How does a small helical protein grip a surface crowded with carboxylates? This site on a DUF2513 domain-containing protein from Inquilinus limosus mixes aspartates and glutamates with a tyrosine, an arginine and a few nonpolar side chains. Acidic groups are comfortable in water, and a binder has to compensate for any water it displaces.

The target: MTADLQFDHFNAIALKVFALLYGAFPNPIDLDFDDLGLLHDDELPQTELAYNTTFWLEQNGLLTVTNYYNDRPREITEALEVRLSMQGLIALQEVPRSAPSGKTLGEQMVDVANADSRDTLQDKASGLVSGLLTAFRPR

The starting 72-residue minibinder: MSRVFRLARRLLELLERAGEHDYANGLLQLIAEAYRDDERFRERFRRFLKRLIRYGIILEEVREILREVEAA

Backbone model:
């Protein structure tokens, strides 16, 4: 797997995570890393990548995780009671100057996730996630 | 004891009998963290069942239990 594909997978997973959290805000949710890691129809889930992506986002202050759970050895399979941080919410509420109809980054990510299209996800995830990380202002 | 908790204990016995000790330990942790009869336990248990199906663990028994969870 090339470095470009690894960033594409990170961006796709990150978009799914933020779409779920934004859509549920302010309620906590559980994240299923097998489900988030289903990036290709004929392959096993990228479960470790989904965990590593979520953990990276947590460590950088974009979300909080109450507990991680593993139901099989050597693999964390869920994040429990996950919430957007204040800084994560503020970044997702950014309205980029190029945004169609004045939509926030969060709304655009929800729209992409709801399209349920791998082509749409691939085409949009890099720009939206990059936009979020650019808008994020560490405490 | 609610029906979902009874199904979870039944699954625990099946997993131990099948030698799936790591999954059995995961299920025990799930049971210990749950509040009785709450929708949260049912949601987490359903995900546990679907994961067993994905990885082919005691398939026929797990599918039957999932149908019963979905019916409840």
């Amino acid at each position: 797997m090339t470095a470009d594909l690894q960033f594409d997978h990170f961006n796709a997973i990150a978009l799914k995570v933020f779409a779920l959290l934004y859509g549920a805000f302010p309620n906590p949710i559980d994240l299923d890393f097998d489900d988030l890691g289903l990036l290709h129809d004929d392959e096993l889930p990228q479960t470790e990548l989904a965990y590593n992506t979520t953990f990276w986002l947590e460590q950088n202050g974009l979300l909080t995780v109450t507990n991680y759970y593993n139901d099989r050895p050597r693999e964390i399979t869920e994040a429990l009671e996950v919430r957007l941080s204040m800084q994560g919410l503020i970044a997702l509420q950014e309205v980029p100057r190029s945004a169609p109809s004045g939509k926030t980054l969060g709304e655009q990510m929800v729209d992409v996730a709801n399209a349920d299209s791998r082509d749409t996800l691939q085409d949009k995830a890099s720009g939206l996630v990059s936009g979020l990380l650019t808008a994020f202002r560490p405490r | 004891m609610s029906r979902v908790f009874r199904l979870a204990r039944r699954l625990l016995e099946l997993l131990e009998r099948a030698g799936e000790h790591d999954y059995a330990n995961g299920l025990l942790q799930l049971i210990a963290e749950a509040y009785r009869d709450d929708e949260r336990f049912r949601e987490r248990f359903r995900r546990f069942l679907k994961r067993l199906i994905r990885y082919g663990i005691i398939l026929e028994e797990v599918r039957e239990i999932l149908r019963e969870v979905e019916a409840a």

All structures and binding changes here are computed predictions, not laboratory observations. Every swap is made in the binder, and each candidate is compared with the working design, the best so far.

If we introduce R40K and R44L, should we expect the binder to improve?

Result: No, expect a steep decline. On binder helix 3, R40 forms a salt bridge with target D30, and R44 rests against target L80. The candidate cannot be placed reliably on the target, and we cannot separate the effects of its swaps.

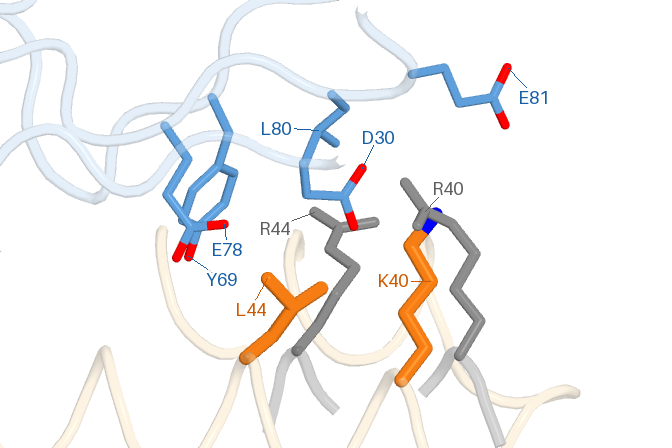
R40K and R44L near target D30, E78 and L80, with old side chains gray, new ones orange and target residues blue. The close-ups each come from a single predicted structure, whose polar contacts are dashed; the text counts only contacts that most of the models share.

Is the interaction likely to be reinforced by R44Y alone?

Result: No, likely badly undermined. Tyrosine could in principle cover target L80 as arginine does, yet no dependable arrangement emerges. Positive charge may matter here, with target D30 and E78 nearby.

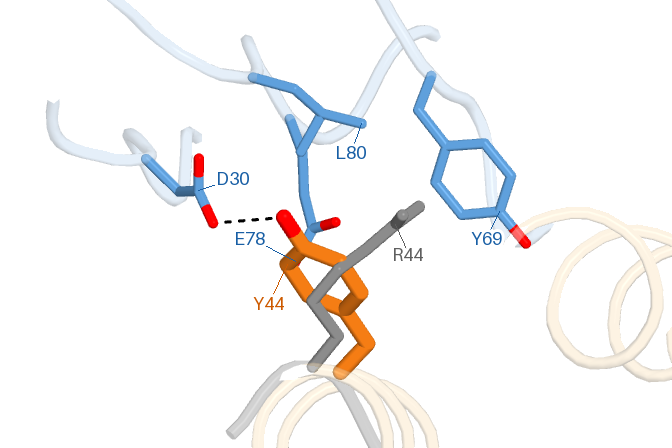
R44Y beside target D30, E78 and L80.

With R51A, would you predict a stronger or weaker binder?

Result: Much weaker, by prediction. From helix 3, binder R51 makes salt bridges to target D32, D34, D71 and E78. Alanine has neither the reach nor the charge for these, which plausibly explains why the binder's placement becomes uncertain.

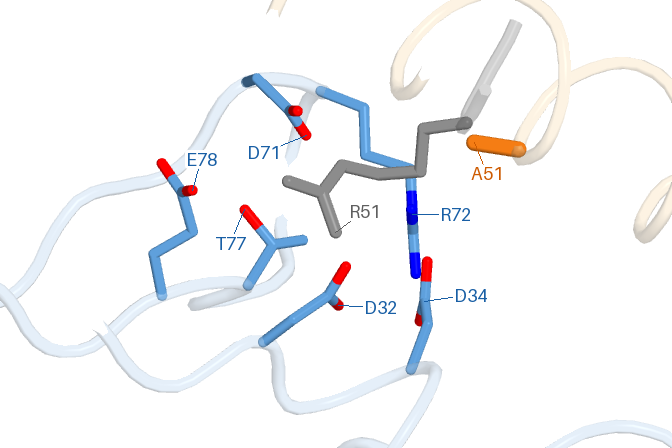
R51A among target D32, D34, D71 and E78.

Assume we introduce D22L and R54E. Is binding predicted to drop?

Result: Yes, predicted to drop sharply. Binder D22, on helix 2, touches target P73, while R54, on helix 3, touches target P45. The new contacts are unresolved. Glutamate may be repelled by target D34, but either swap could be responsible.

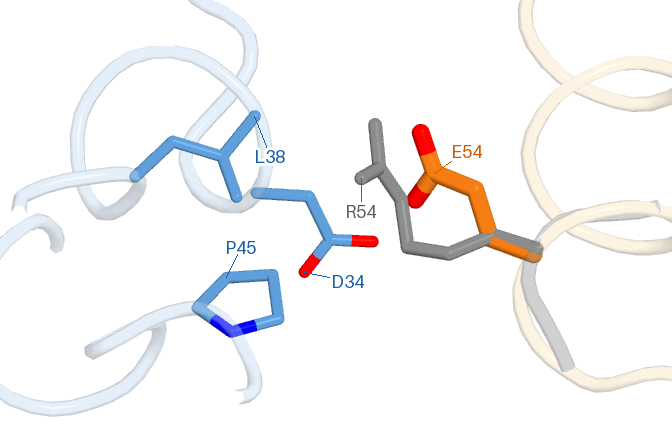
R54E, overlaid on the earlier design's pose, near target D34, L38 and P45.

Should we expect an improvement from Y23W with R51Y?

Result: No, expect a large decline. Binder Y23, on helix 2, lies against target D71 and R72, and R51 pairs with the acidic cluster. No clear binding geometry remains. Losing the charge at 51 is a reasonable suspect, though the bulkier tryptophan may contribute.

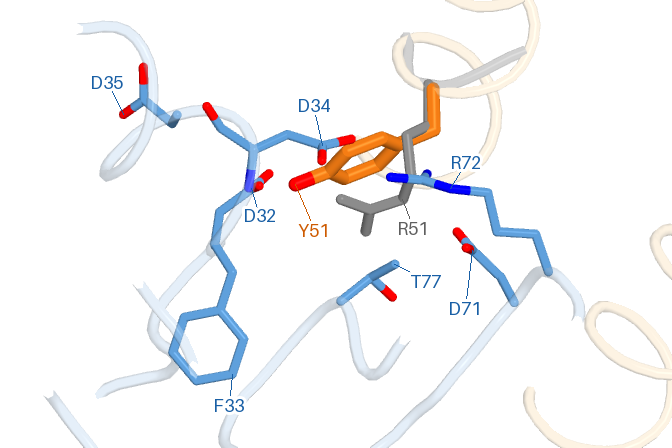
R51Y, overlaid on the earlier design's pose, near target D32, D34 and D71.

Are Q29R and E33Q likely to reinforce the interaction?

Result: Yes, likely greatly reinforced, and this becomes the working design. On binder helix 2, Q29 leans on target Y69, whereas R29 hydrogen-bonds to the backbone of target N70 and D71. Binder E33 has no steady partner, and Q33 only grazes target Y69 and L80.

Elsewhere, binder L30 meets target Y69, binder R44 bridges to target E78, and binder Y55 touches target D34. Arginine's long reach and the removal of a negative charge near an acidic surface may both help.

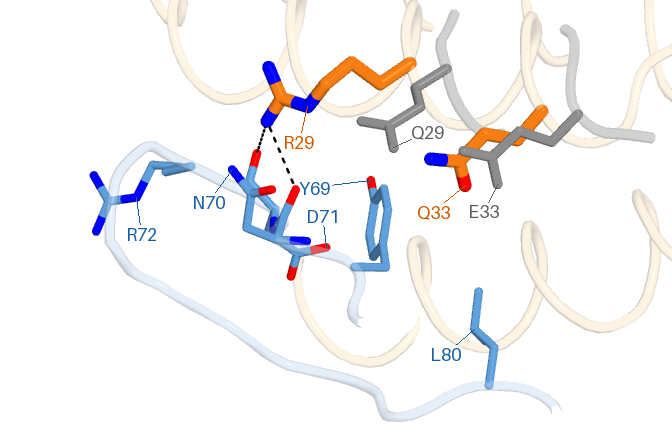
Q29R and E33Q beside target Y69, N70, D71 and L80.

Would you call a candidate with L27M and R44Q stronger or weaker?

Result: Far weaker, as modelled. Binder L27, on helix 2, only brushes target Y69, while R44 engages target E78 and L80. Neutral glutamine cannot keep the salt bridge, a possible cause, but methionine's share is unknown and the new geometry is unreliable.

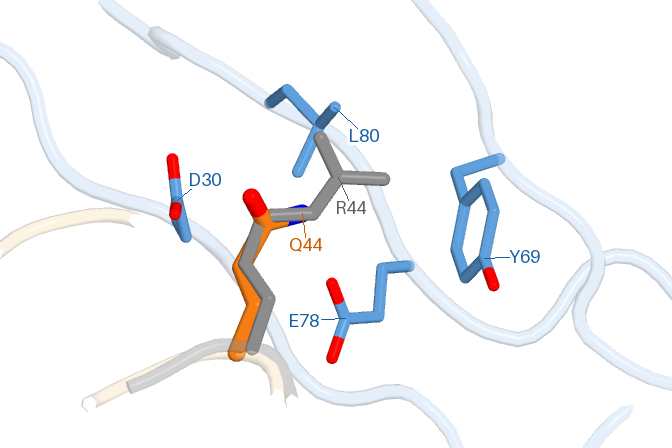
R44Q near target Y69, E78 and L80.

Suppose we make D22N. Is binding predicted to fall?

Result: Yes, predicted to fall a long way. Binder D22 sits against target R72 and P73. Asparagine is similar in size but neutral, and leaves the fit uncertain, suggesting that attraction to target R72 matters.

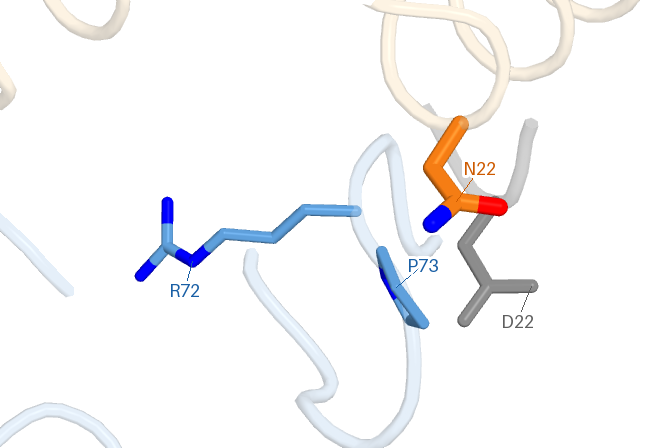
D22N beside target R72 and P73.

If we combine R51A and Y55I, should the binder improve?

Result: No, expect a severe decline. Alanine cannot bridge to target D32, D71 and E78, and isoleucine lacks the hydroxyl of binder Y55, a helix 3 residue that hydrogen-bonds to target D34. No convincing complex forms, and the earlier R51A result suggests that swap could suffice.

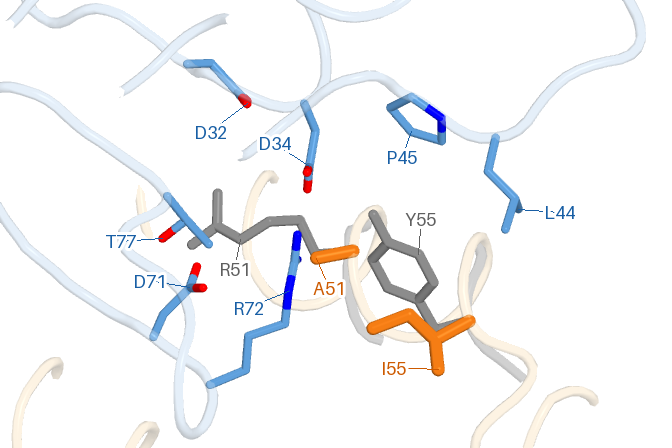
R51A and Y55I near target D32, D34 and D71.

Is D22E likely to strengthen the interaction?

Result: No, likely much weakened. Binder E22 keeps the contact with target P73 but loses that with R72. Binder R29 also loses its bond to the target D71 backbone, binder R44 loses its bridge to target E78, and binder R51 comes near the like-charged target R72. Binder Y55 trades packing on target D34 for R72. One extra methylene appears to shift the wider interface.

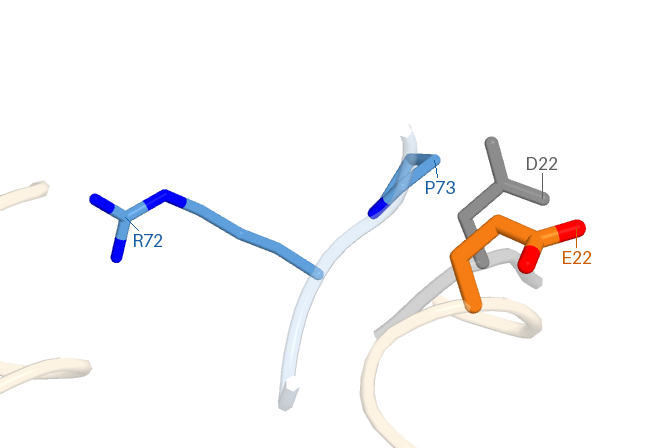
D22E beside target R72 and P73.

Does R51A alone make the present working design stronger or weaker?

Result: Much weaker in the prediction. Binder R51 pairs with target D32, D71 and E78, and with alanine there is again no trustworthy placement. The gains on helix 2 apparently cannot replace those salt bridges.

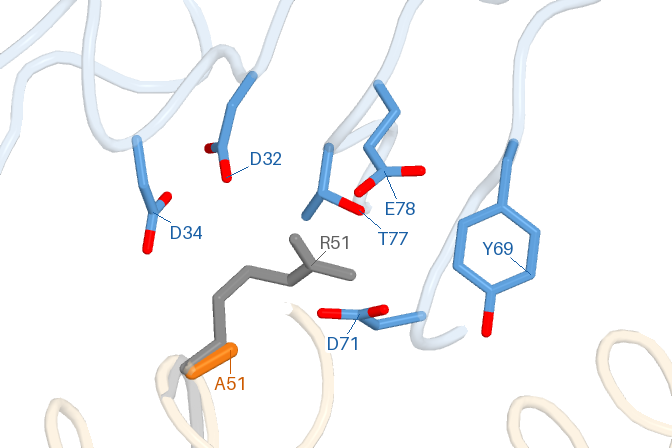
R51A, overlaid on the earlier design's pose, near target D32, D71 and E78.

Assume D22W and Y23W go in together. Is binding predicted to drop?

Result: Yes, a large drop is predicted. Binder D22 and Y23 fit against target D71, R72 and P73, while the tryptophans have no well-defined contacts. Their bulk may crowd this stretch, and the charge at 22 disappears too.

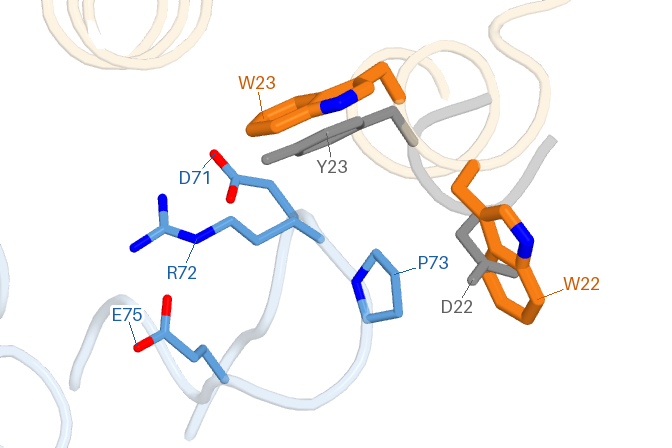
D22W and Y23W near target D71, R72 and P73.

Should we expect a better binder from R29K and R47H?

Result: No, expect a far poorer one. Binder R29 bonds to the target backbone, and R47, on helix 3, bridges to target D30 and E78. Lysine offers fewer hydrogen-bond donors, and histidine is shorter and mostly neutral. Either might explain why the candidate finds no definite position.

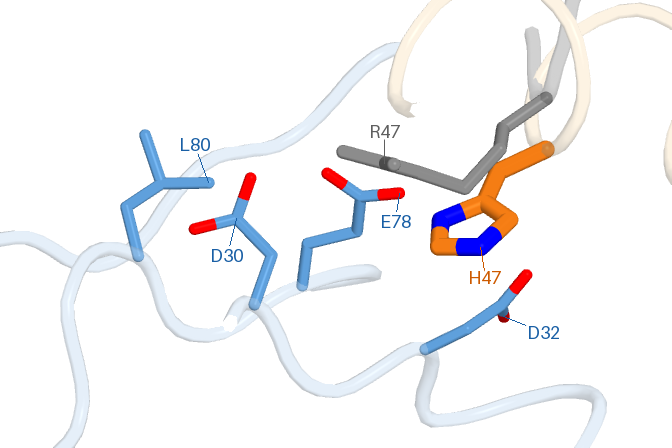
R47H near target D30, D32 and E78.

Is the interaction likely to be reinforced by Y55R?

Result: Yes, likely reinforced, and the swap joins the working design. Where tyrosine hydrogen-bonds to target D34, arginine forms salt bridges with target D34 and E75. Binder Y23 also gains a hydrogen bond to target R72. The added charge pairing seems to outweigh some contact that binder R29 and R51 lose with target D71.

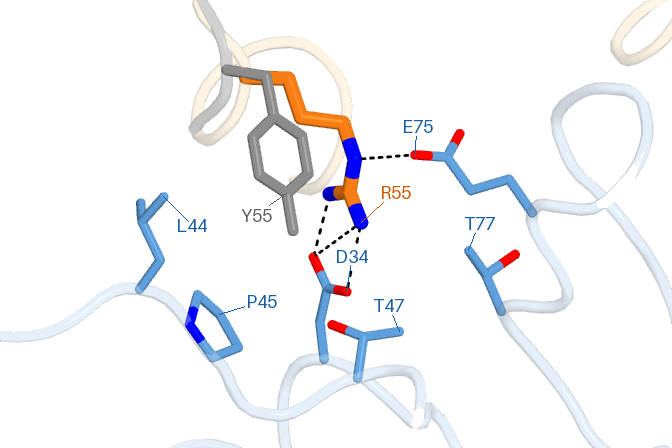
Y55R near target D34, P45 and E75.

If we make R51H, is the binder stronger or weaker?

Result: Predicted to be far weaker. Histidine is probably too short and too seldom charged to replace arginine's bridges to target D32, D71 and E78. As with alanine, the bound arrangement is in doubt.

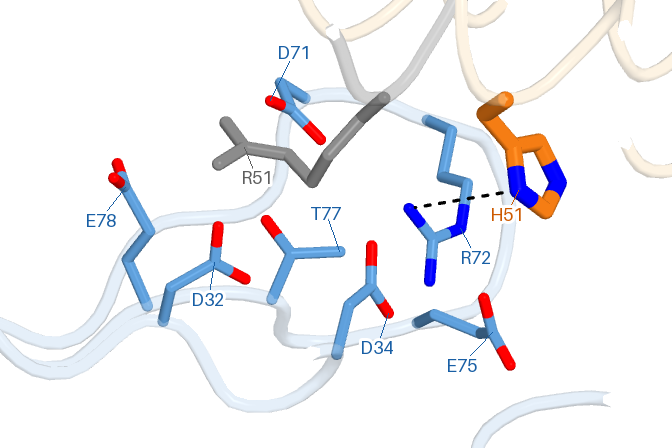
R51H among target D32, D34, D71 and E78.

Suppose we introduce G26I. Is binding predicted to decline?

Result: Yes, predicted to decline steeply. The backbone of binder G26, on helix 2, hydrogen-bonds to target Y69. A branched side chain may block that close approach, though there is no reliable structure to confirm it.

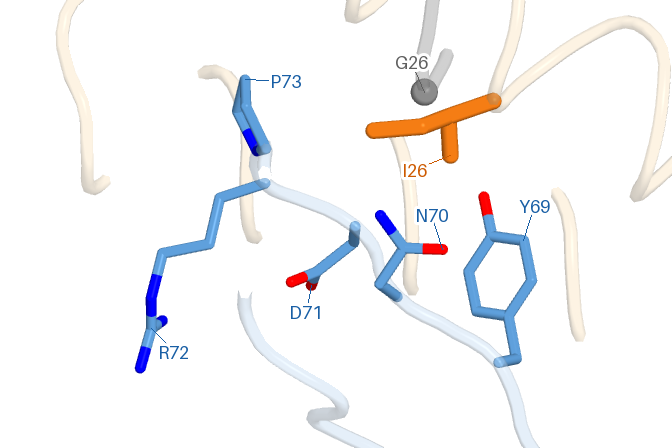
G26I beside target Y69, N70 and D71.

If we pair D22E with L30M, should we expect improvement?

Result: Yes, improvement expected, and both swaps are kept. Binder E22 retains the packing against target R72 and P73 and adds a salt bridge to R72. Binder M30 lies on target Y69, as leucine does, while binder R47 gives up its bridges to target D30 and E78.

Recall that D22E alone fares badly in an earlier working design. Flexible M30, or the presence of R55, may let glutamate settle differently, but the contacts do not tell us which.

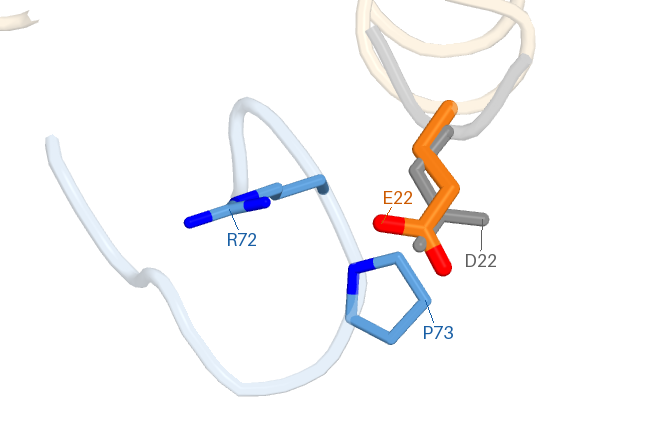
D22E beside target R72 and P73.

The best design overall carries D22E, Q29R, L30M, E33Q and Y55R, and is predicted to bind far better than the start.

Its sequence: MSRVFRLARRLLELLERAGEHEYANGLLRMIAQAYRDDERFRERFRRFLKRLIRRGIILEEVREILREVEAA

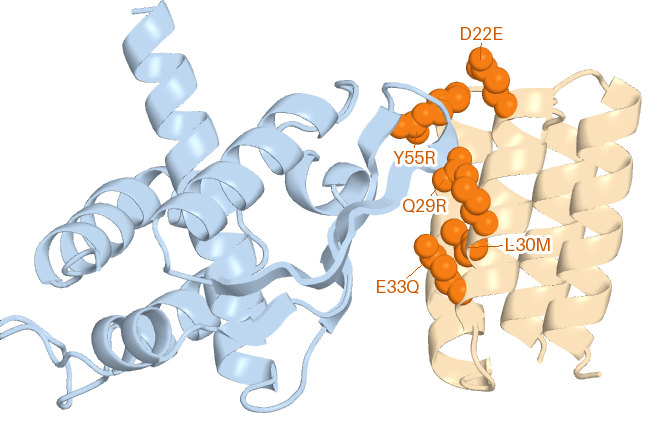
The final complex, with the target pale blue, the binder pale orange and side chains that differ from the start as orange spheres.

So what does this target want? The predictions favor long, positive side chains along binder helix 3. The clearest cases are R51 facing target D32 and D71, R44 facing target E78 and L80, and R55 facing target D34 and E75. Binder R40, R47 and R54 also line the interface, although no single swap isolates their worth.

On binder helix 2, the predictions favor a more varied surface: glycine at 26 close to target Y69, arginine at 29 reaching the target backbone, and an acid at 22 opposite target R72, its preferred length depending on the rest of the design. Tyrosine at 23, methionine at 30 and neutral glutamine at 33 accompany these, with support only from paired swaps. The predictions argue against neutralizing the helix 3 arginines, adding bulk at 26 or at 22 and 23 together, and assuming that a conservative swap is harmless.